The starting design is a nanobody modelled against a hemoglobin from Bacteroidota.

Target: MTIQEINIVKRTWKLLRDVDPQLLGDVFYRRLFLTYPSVRPMFREPMTTQYHKFVDMLSLIVSRIDRPEEVMSEIAQLAQRHERYGVKPEHYPVVGETLLWTLEQGLGNQWNNDVKQAWEACYQTLVQAMLEKA

Starting design: EVQLLESGGGEVQPGGSLRLSCAASGFIIGLSRMSWYRQAPGKQREWVSVINLWGSTKYAESVKGRFTISRDNAKNTLYLQMSSLRAEDTAVYYCAKTQLLFSGRYVEYWGQGTLVTVKP

Here is the predicted structure of the unmutated complex.
């Protein structure tokens, strides 16, 4: 990720956090289960809990994305949870597509190619760390 | 704008030591997979070493035990400590920002290189 991409991600996430964060989580999981129903059994908790965990996790990662040792600590905890749930490498492209689609819906006219590329780079950094941890 | 600027190359006698530096700008080195490559005259560019996001390191067999890759996140700088240098280590050394994807490893950005010459 470039410094410019980090700044775009932080700025656009702040815009989304000022909206309804439970709505963001709901939109994400509805899209995920509609387009990839095979992943639904991996989520064992009530969906309202999952919406909060999703938003809280993104907030922690985005807030720390410019501080490597802090963000890598959060990624390590995420990797441990995904291993316990049986998450496989082929799931990461599916989640990434869903995340980008969700951000596009939430950002509306603030969504452009620079924003898309910045979030793609952010997600690829996360995936690279996850794959190399496992 | 991403830039990778290598320094620390020069002439050294066999058995000598050098420390290469690569100053990175435009991205955070501690969130990047960083590599060193080298290219001897008339040869293809070859991989030397890598440090991943977790700080785990790997080395080409030809340099194991003699070279050490490291980074300083506060200075946003990658290093290659070279010791027990040999004539075959003579090359232009390149810093690289690399990615690991399902389809393999890719170099996203190259530095301009620094020349290391080991005199016979």
């Amino acid at each position: 990720m470039t410094i410019q991409e980090i700044n775009i991600v932080k700025r656009t996430w702040k815009l989304l956090r000022d909206v309804d964060p439970q709505l963001l989580g709901d939109v994400f999981y509805r899209r995920l289960f509609l387009t990839y129903p095979s992943v639904r059994p991996m989520f064992r908790e009530p969906m309202t809990t999952q919406y909060h965990k999703f938003v809280d996790m993104l907030s922690l990662i985005v807030s720390r994305i410019d501080r490597p040792e802090e963000v890598m600590s959060e990624i390590a905890q995420l990797a441990q949870r995904h291993e316990r749930y049986g998450v496989k490498p082929e799931h990461y492209p599916v989640v990434g597509e869903t995340l980008l689609w969700t951000l596009e819906q939430g950002l509306g006219n603030q969504w452009n190619n620079d924003v898309k590329q910045a979030w793609e780079a952010c997600y690829q950094t996360l995936v690279q760390a996850m794959l190399e941890k496992a | 704008e991403v830039q990778l600027l290598e320094s620390g190359g020069g002439e050294v006698q066999p058995g000598g030591s050098l420390r290469l530096s690569c100053a990175a700008s435009g991205f955070i080195i501690g969130l990047s997979r960083m590599s060193w490559y080298r290219q001897a005259p008339g040869k293809q560019r070859e991989w030397v070493s890598v440090i991943n996001l977790w700080g785990s390191t790997k080395y080409a067999e030809s340099v194991k035990g003699r070279f050490t890759i490291s980074r300083d996140n506060a200075k946003n700088t990658l290093y290659l400590q070279m010791s027990s240098l040999r004539a075959e280590d003579t090359a232009v050394y390149y810093c690289a920002k690399t990615q690991l994807l399902f389809s393999g490893r890719y170099v996203e950005y190259w530095g301009q290189g620094t020349l290391v010459t080991v005199k016979p």

Residues are numbered sequentially along each chain, not by an antibody scheme. The binder lies across a mostly helical surface. Its CDR1 loop reaches from the target's I3 and I6 past P68 to E132, CDR2 rests against the helices carrying M72 and A129, and CDR3 meets P89, P93, L131 and E132. All structures and binding changes here are computed predictions, unconfirmed by measurement.

Each round mutates the current lead, which at first is the starting design.

## Round 1: G30->I

Binder G30, in CDR1, only grazes target P68. Would the nanobody bind better or worse after G30->I?

Worse, according to the prediction, and no reliable pose emerges. Isoleucine may be too bulky here, or the loop may need glycine's flexibility.

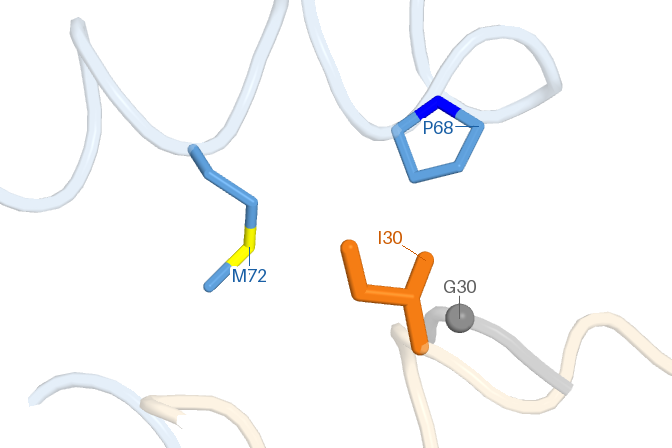
G30->I near target P68 and M72, with the old side chain gray, the new one orange and target residues blue. In every panel, a dashed line is a polar contact in that particular model; a bond that most other predictions lack is treated as absent in the text.

## Round 2: F27->A

Binder F27, in CDR1, brushes target M1, T2 and I3. How would you characterise the impact of F27->A on the bound state?

It is predicted to be destabilised, with the binder's placement left uncertain. Such light contacts hardly explain the loss, so the ring may help shape the loop.

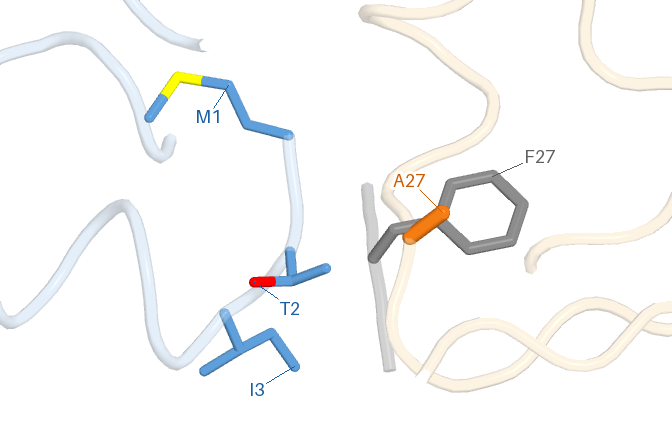
F27->A beside target M1, T2 and I3.

## Round 3: W54->Q

In CDR2, W54 covers target M72, I75, A76, A129, E132 and K133 and hydrogen-bonds to the A129 backbone. Is W54->Q a help, a hindrance, or neither?

Neither, in the model. Glutamine keeps the hydrogen bond but packs against M72 alone. CDR1 contacts also shift, with binder L31 gaining target T125, which may offset the lost surface. W54 stays.

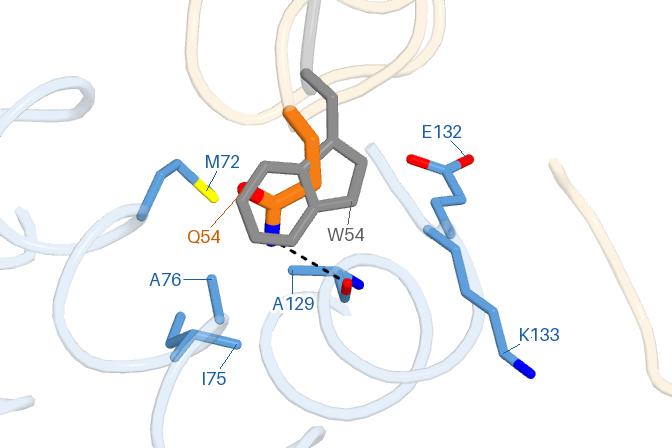
W54->Q among target M72, I75, A76, A129, E132 and K133.

## Round 4: I29->F, R33->K, R105->K

In CDR1, R33 leans on target Q128 and forms a salt bridge with E132, while binder I29 and R105 make no lasting target contact. Is a variant with I29->F, R33->K and R105->K worth pursuing?

Not for binding, which is predicted to be about unchanged. Lysine retains the positive charge and the salt bridge, and the other two positions still lack steady contact. None is carried forward.

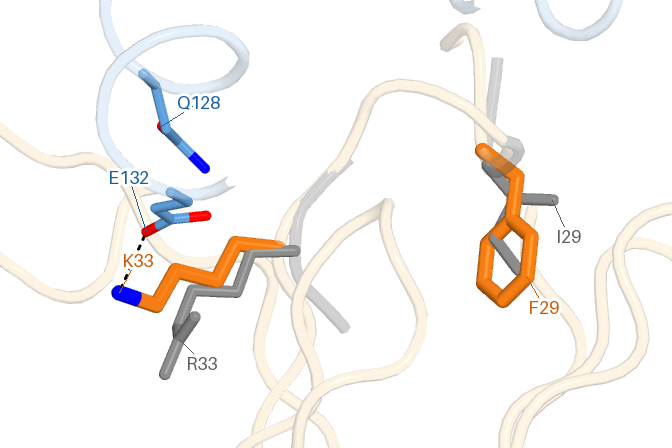
R33->K and I29->F, with target Q128 and E132.

## Round 5: G26->L

The backbone of G26, in CDR1, hydrogen-bonds to that of target I3. Is weaker binding expected after G26->L?

No, comparable binding is predicted. The bond survives, presumably because it needs no side chain, and binder N73 gains a hydrogen bond to target E69. The current lead stands.

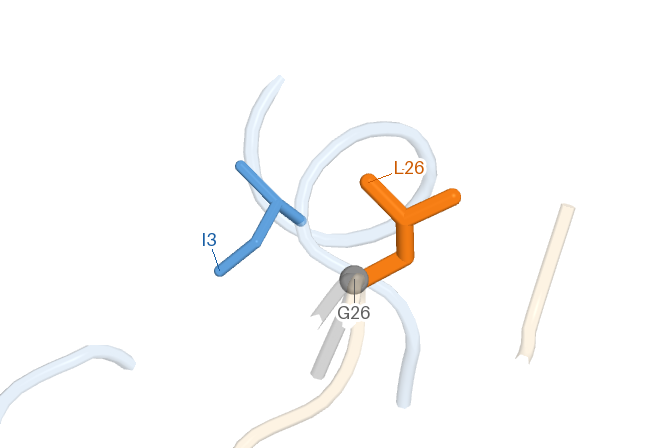
G26->L next to target I3.

## Round 6: L31->D, R33->K, N52->R

Binder L31 sits against target I65 and P68, binder R33 against Q128 and E132, and binder N52 against E132. Would binding be better or worse after L31->D, R33->K and N52->R?

Far worse, by prediction, with no dependable pose. Since K33 is tolerated in round 4, the likelier causes are a charged aspartate on a hydrophobic patch or a crowded arginine at 52, but their effects cannot be separated.

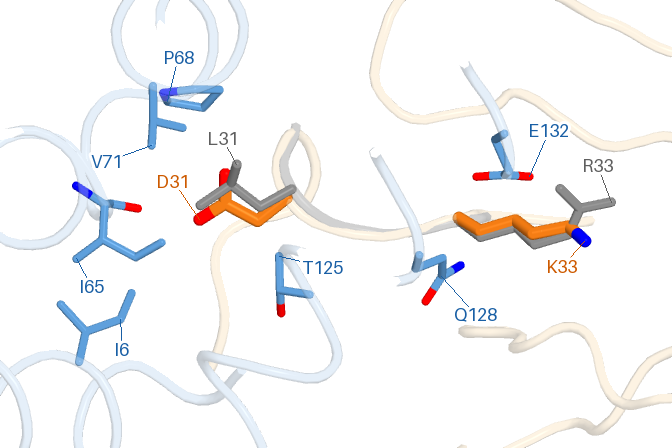
L31->D and R33->K laid onto the earlier design's pose, near target I65, P68, Q128 and E132.

## Round 7: R33->E

Binder R33 touches target Q128 and pairs with E132. What does R33->E do to the bound state?

The computed bound state is destabilised, and no pose can be trusted. Reversing the charge probably turns attraction to target E132 into repulsion.

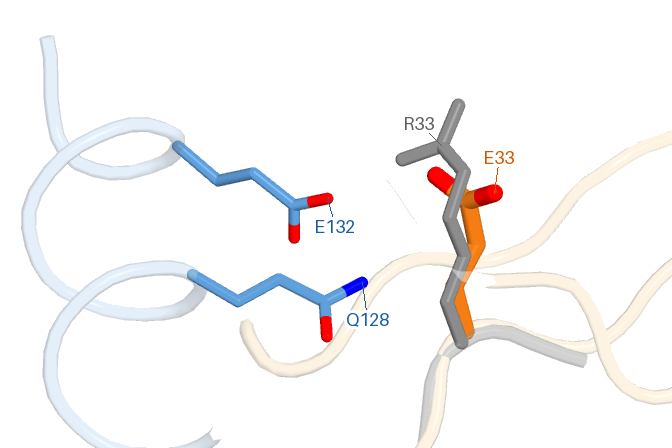
R33->E facing target Q128 and E132.

## Round 8: W54->F

Binder W54 spans the target's M72 and A129 helices and bonds to the A129 backbone. What is your verdict on W54->F: help, hindrance, or neither?

Neither, really, as modelled. Phenylalanine touches the same six residues without that hydrogen bond, while binder N52 and L100 gain bonds to target E132 and Q128, respectively. Together with round 3, this suggests that either broad packing or the bond can suffice. W54 remains.

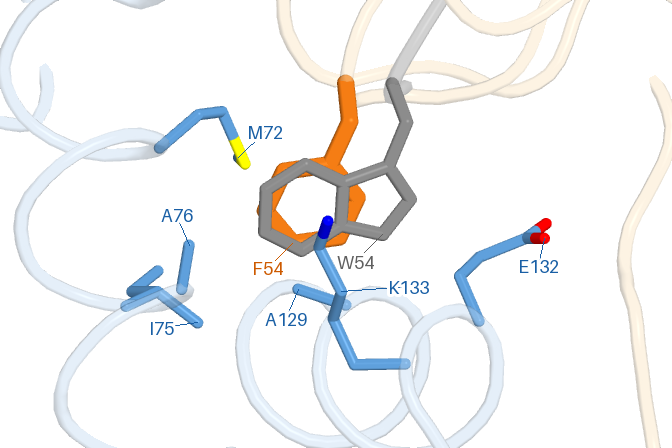
W54->F among target M72, I75, A76, A129, E132 and K133.

## Round 9: L53->W

In CDR2, L53 nestles among target M72, Q128 and A129. Is the L53->W variant worth pursuing?

No, it is predicted to bind worse, and it finds no convincing pose. The large, rigid indole probably fits poorly between the two helices.

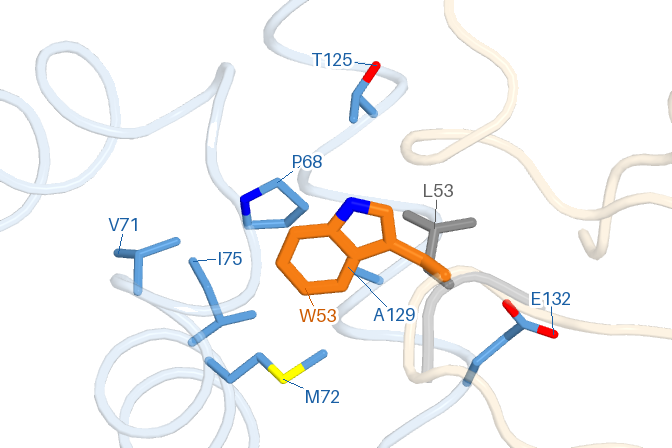
L53->W with nearby target residues, including V71, M72, I75 and A129.

## Round 10: L53->M

Binder L53 again starts against target M72, Q128 and A129. Is the L53->M variant expected to bind less well than the current lead?

No, better binding is predicted, and this becomes the current lead. Methionine meets the same three residues, so contacts alone do not explain the gain. Its flexible, unbranched chain may settle between them more comfortably.

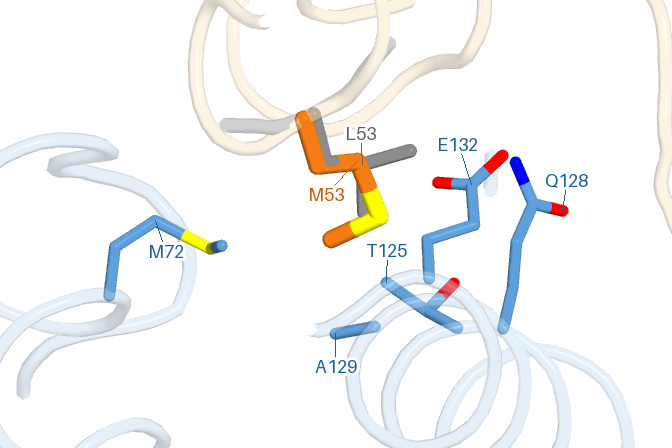
L53->M amid target M72, T125, Q128, A129 and E132.

## Round 11: G26->V

Binder G26 holds target I3 through a backbone hydrogen bond. Would the nanobody bind better or worse after G26->V?

Neither, as binding is expected to be similar. The bond goes, but binder V26 and F27 now touch target T2, and binder I28 bonds to the backbone of target M1, perhaps an even trade. G26 is kept.

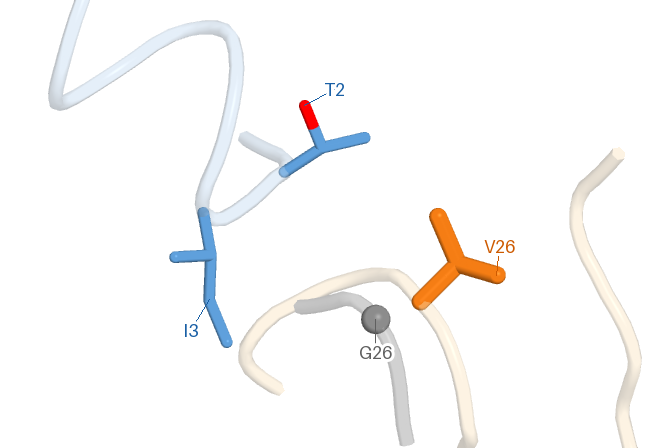
G26->V beside target T2 and I3.

## Round 12: I28->L

In CDR1, I28 lies against target I3, I6, D66 and P68. How would you characterise the impact of I28->L on the bound state?

It is predicted to be stabilised, and L28 joins M53 in the current lead. Leucine gives up target I3 and keeps the other three. With no new partner, the benefit may come from moving the side chain's branch away from the backbone.

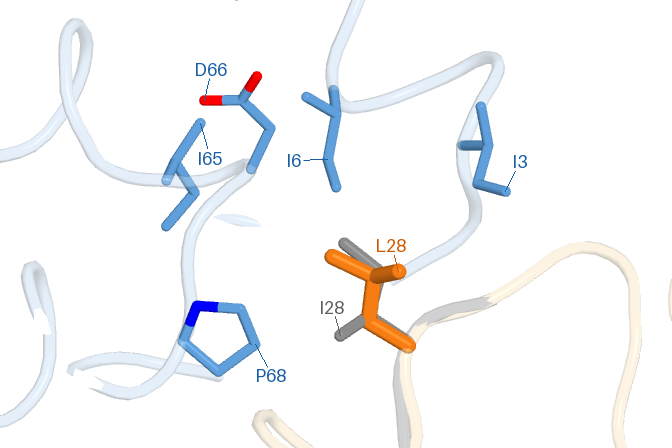
I28->L against target I3, I6, I65, D66 and P68.

## Round 13: I29->L, R105->K, E108->L

I29 in CDR1 and R105 and E108 in CDR3 have no persistent contact with the target. Are I29->L, R105->K and E108->L together a help, a hindrance, or neither?

A large help to predicted binding, and all three enter the current lead. The new residues also lack steady target contact, but binder L31 gains target M72, while binder R33 adds packing and M53 a backbone hydrogen bond with target E132. The effect is probably indirect, through loop shape or overall charge, and no single mutation can take the credit.

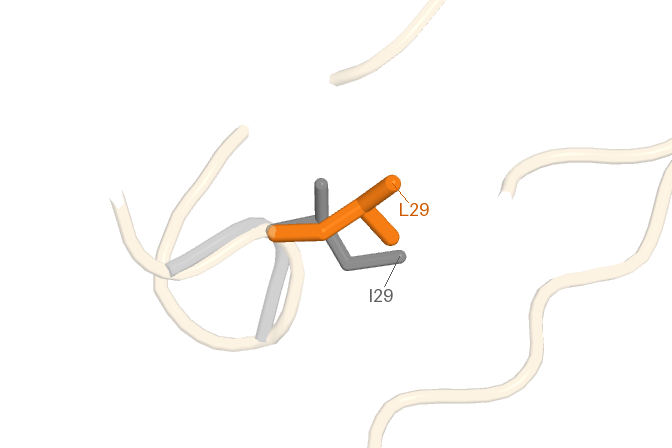
I29->L, with no target residue close enough to be drawn.

## Round 14: M53->F

Binder M53 now contacts target M72, Q128, A129 and E132, with a backbone hydrogen bond to the last. Is M53->F worth pursuing?

No, its computed binding is worse. The ring keeps the bond but trades packing on target Q128 and E132 for V71 and I75, and binder L31 loses target M72. As with tryptophan, aromatic bulk seems ill suited here.

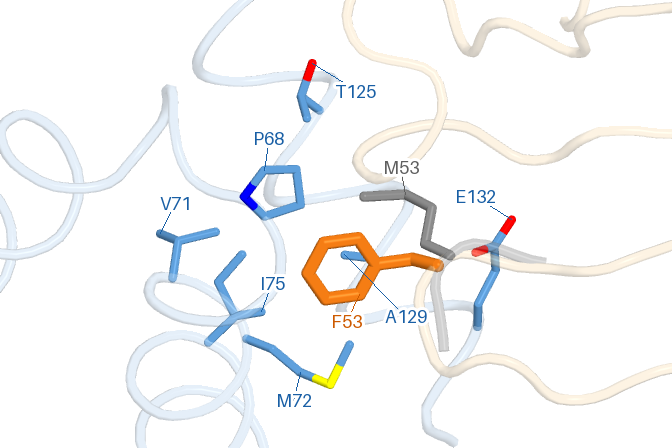
M53->F with nearby target residues, including V71, M72, I75, A129 and E132.

## Round 15: R33->K

Binder R33 rests on target E132 and forms a salt bridge with it. Is weaker binding predicted for R33->K alone?

No, comparable binding is expected. Lysine still touches target E132, though without the salt bridge, so a nearby positive charge may be enough. R33 stays.

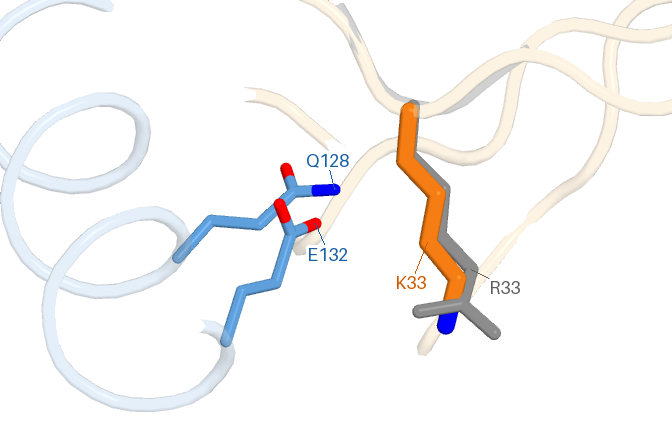
R33->K near target Q128 and E132.

## Round 16: M53->I

Binder M53 fills the space among target M72, Q128, A129 and E132. Would the nanobody bind better or worse after M53->I?

Far worse, the prediction says. Isoleucine keeps the same contacts, but binder G26 loses its bond to target I3, and binder L28 leaves target D66 and P68. New contacts with target M1 and E97 apparently do not compensate. Branching next to the backbone may shift how the whole binder sits.

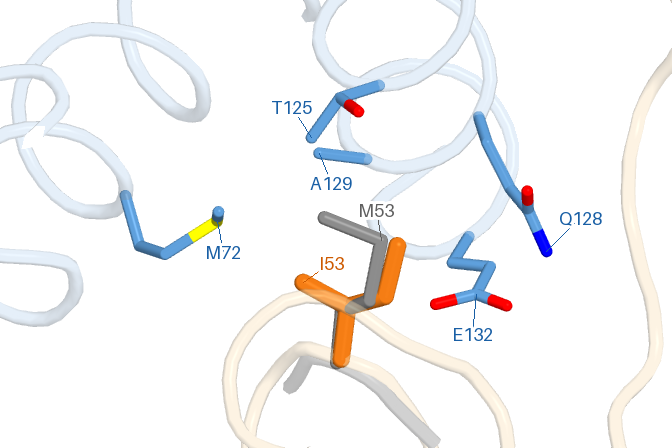
M53->I amid target M72, T125, Q128, A129 and E132.

## What this target wants from a binder

The best design is the one from round 13, carrying I28->L, I29->L, L53->M, R105->K and E108->L. It is predicted to bind far better than the start, with a confidently modelled interface.

Final design: EVQLLESGGGEVQPGGSLRLSCAASGFLLGLSRMSWYRQAPGKQREWVSVINMWGSTKYAESVKGRFTISRDNAKNTLYLQMSSLRAEDTAVYYCAKTQLLFSGKYVLYWGQGTLVTVKP

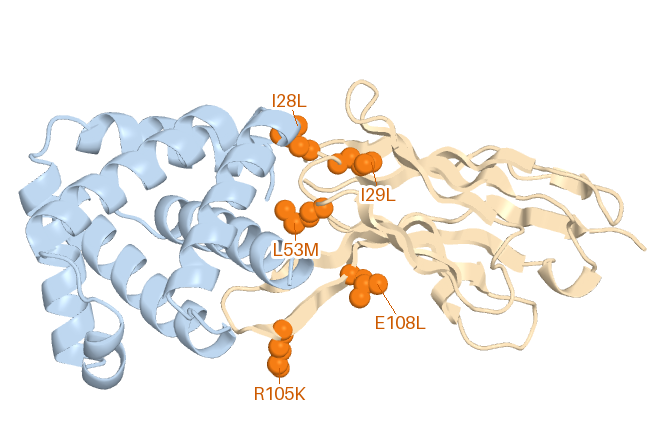
The final complex, with the target pale blue, the binder pale orange and side chains that differ from the start as orange spheres.

The predictions favor aliphatic side chains on the target's I6, I65, P68 and M72, supplied by binder L28 and L31. Binder position 53 is particular about shape: flexible methionine does best between target M72 and A129. Beside it, W54 covers a broad surface, though phenylalanine or glutamine serves about as well. Near target E132, binder position 33 suits either arginine or lysine.

CDR3 completes the final interface, although its contacting residues are untested by mutation. Binder T98, L100 and L101 make backbone hydrogen bonds with target Q128 or Q124, and binder F102 now lies against target G96, L100, E120, Y123 and Q124. Outside the contact surface, the predictions favor binder L29, K105 and L108 as a set.

On the binder, they argue against aromatic rings or isoleucine at 53, a negative charge at 33, isoleucine in place of G30, trimming F27 to alanine, and the combination of D31, K33 and R52.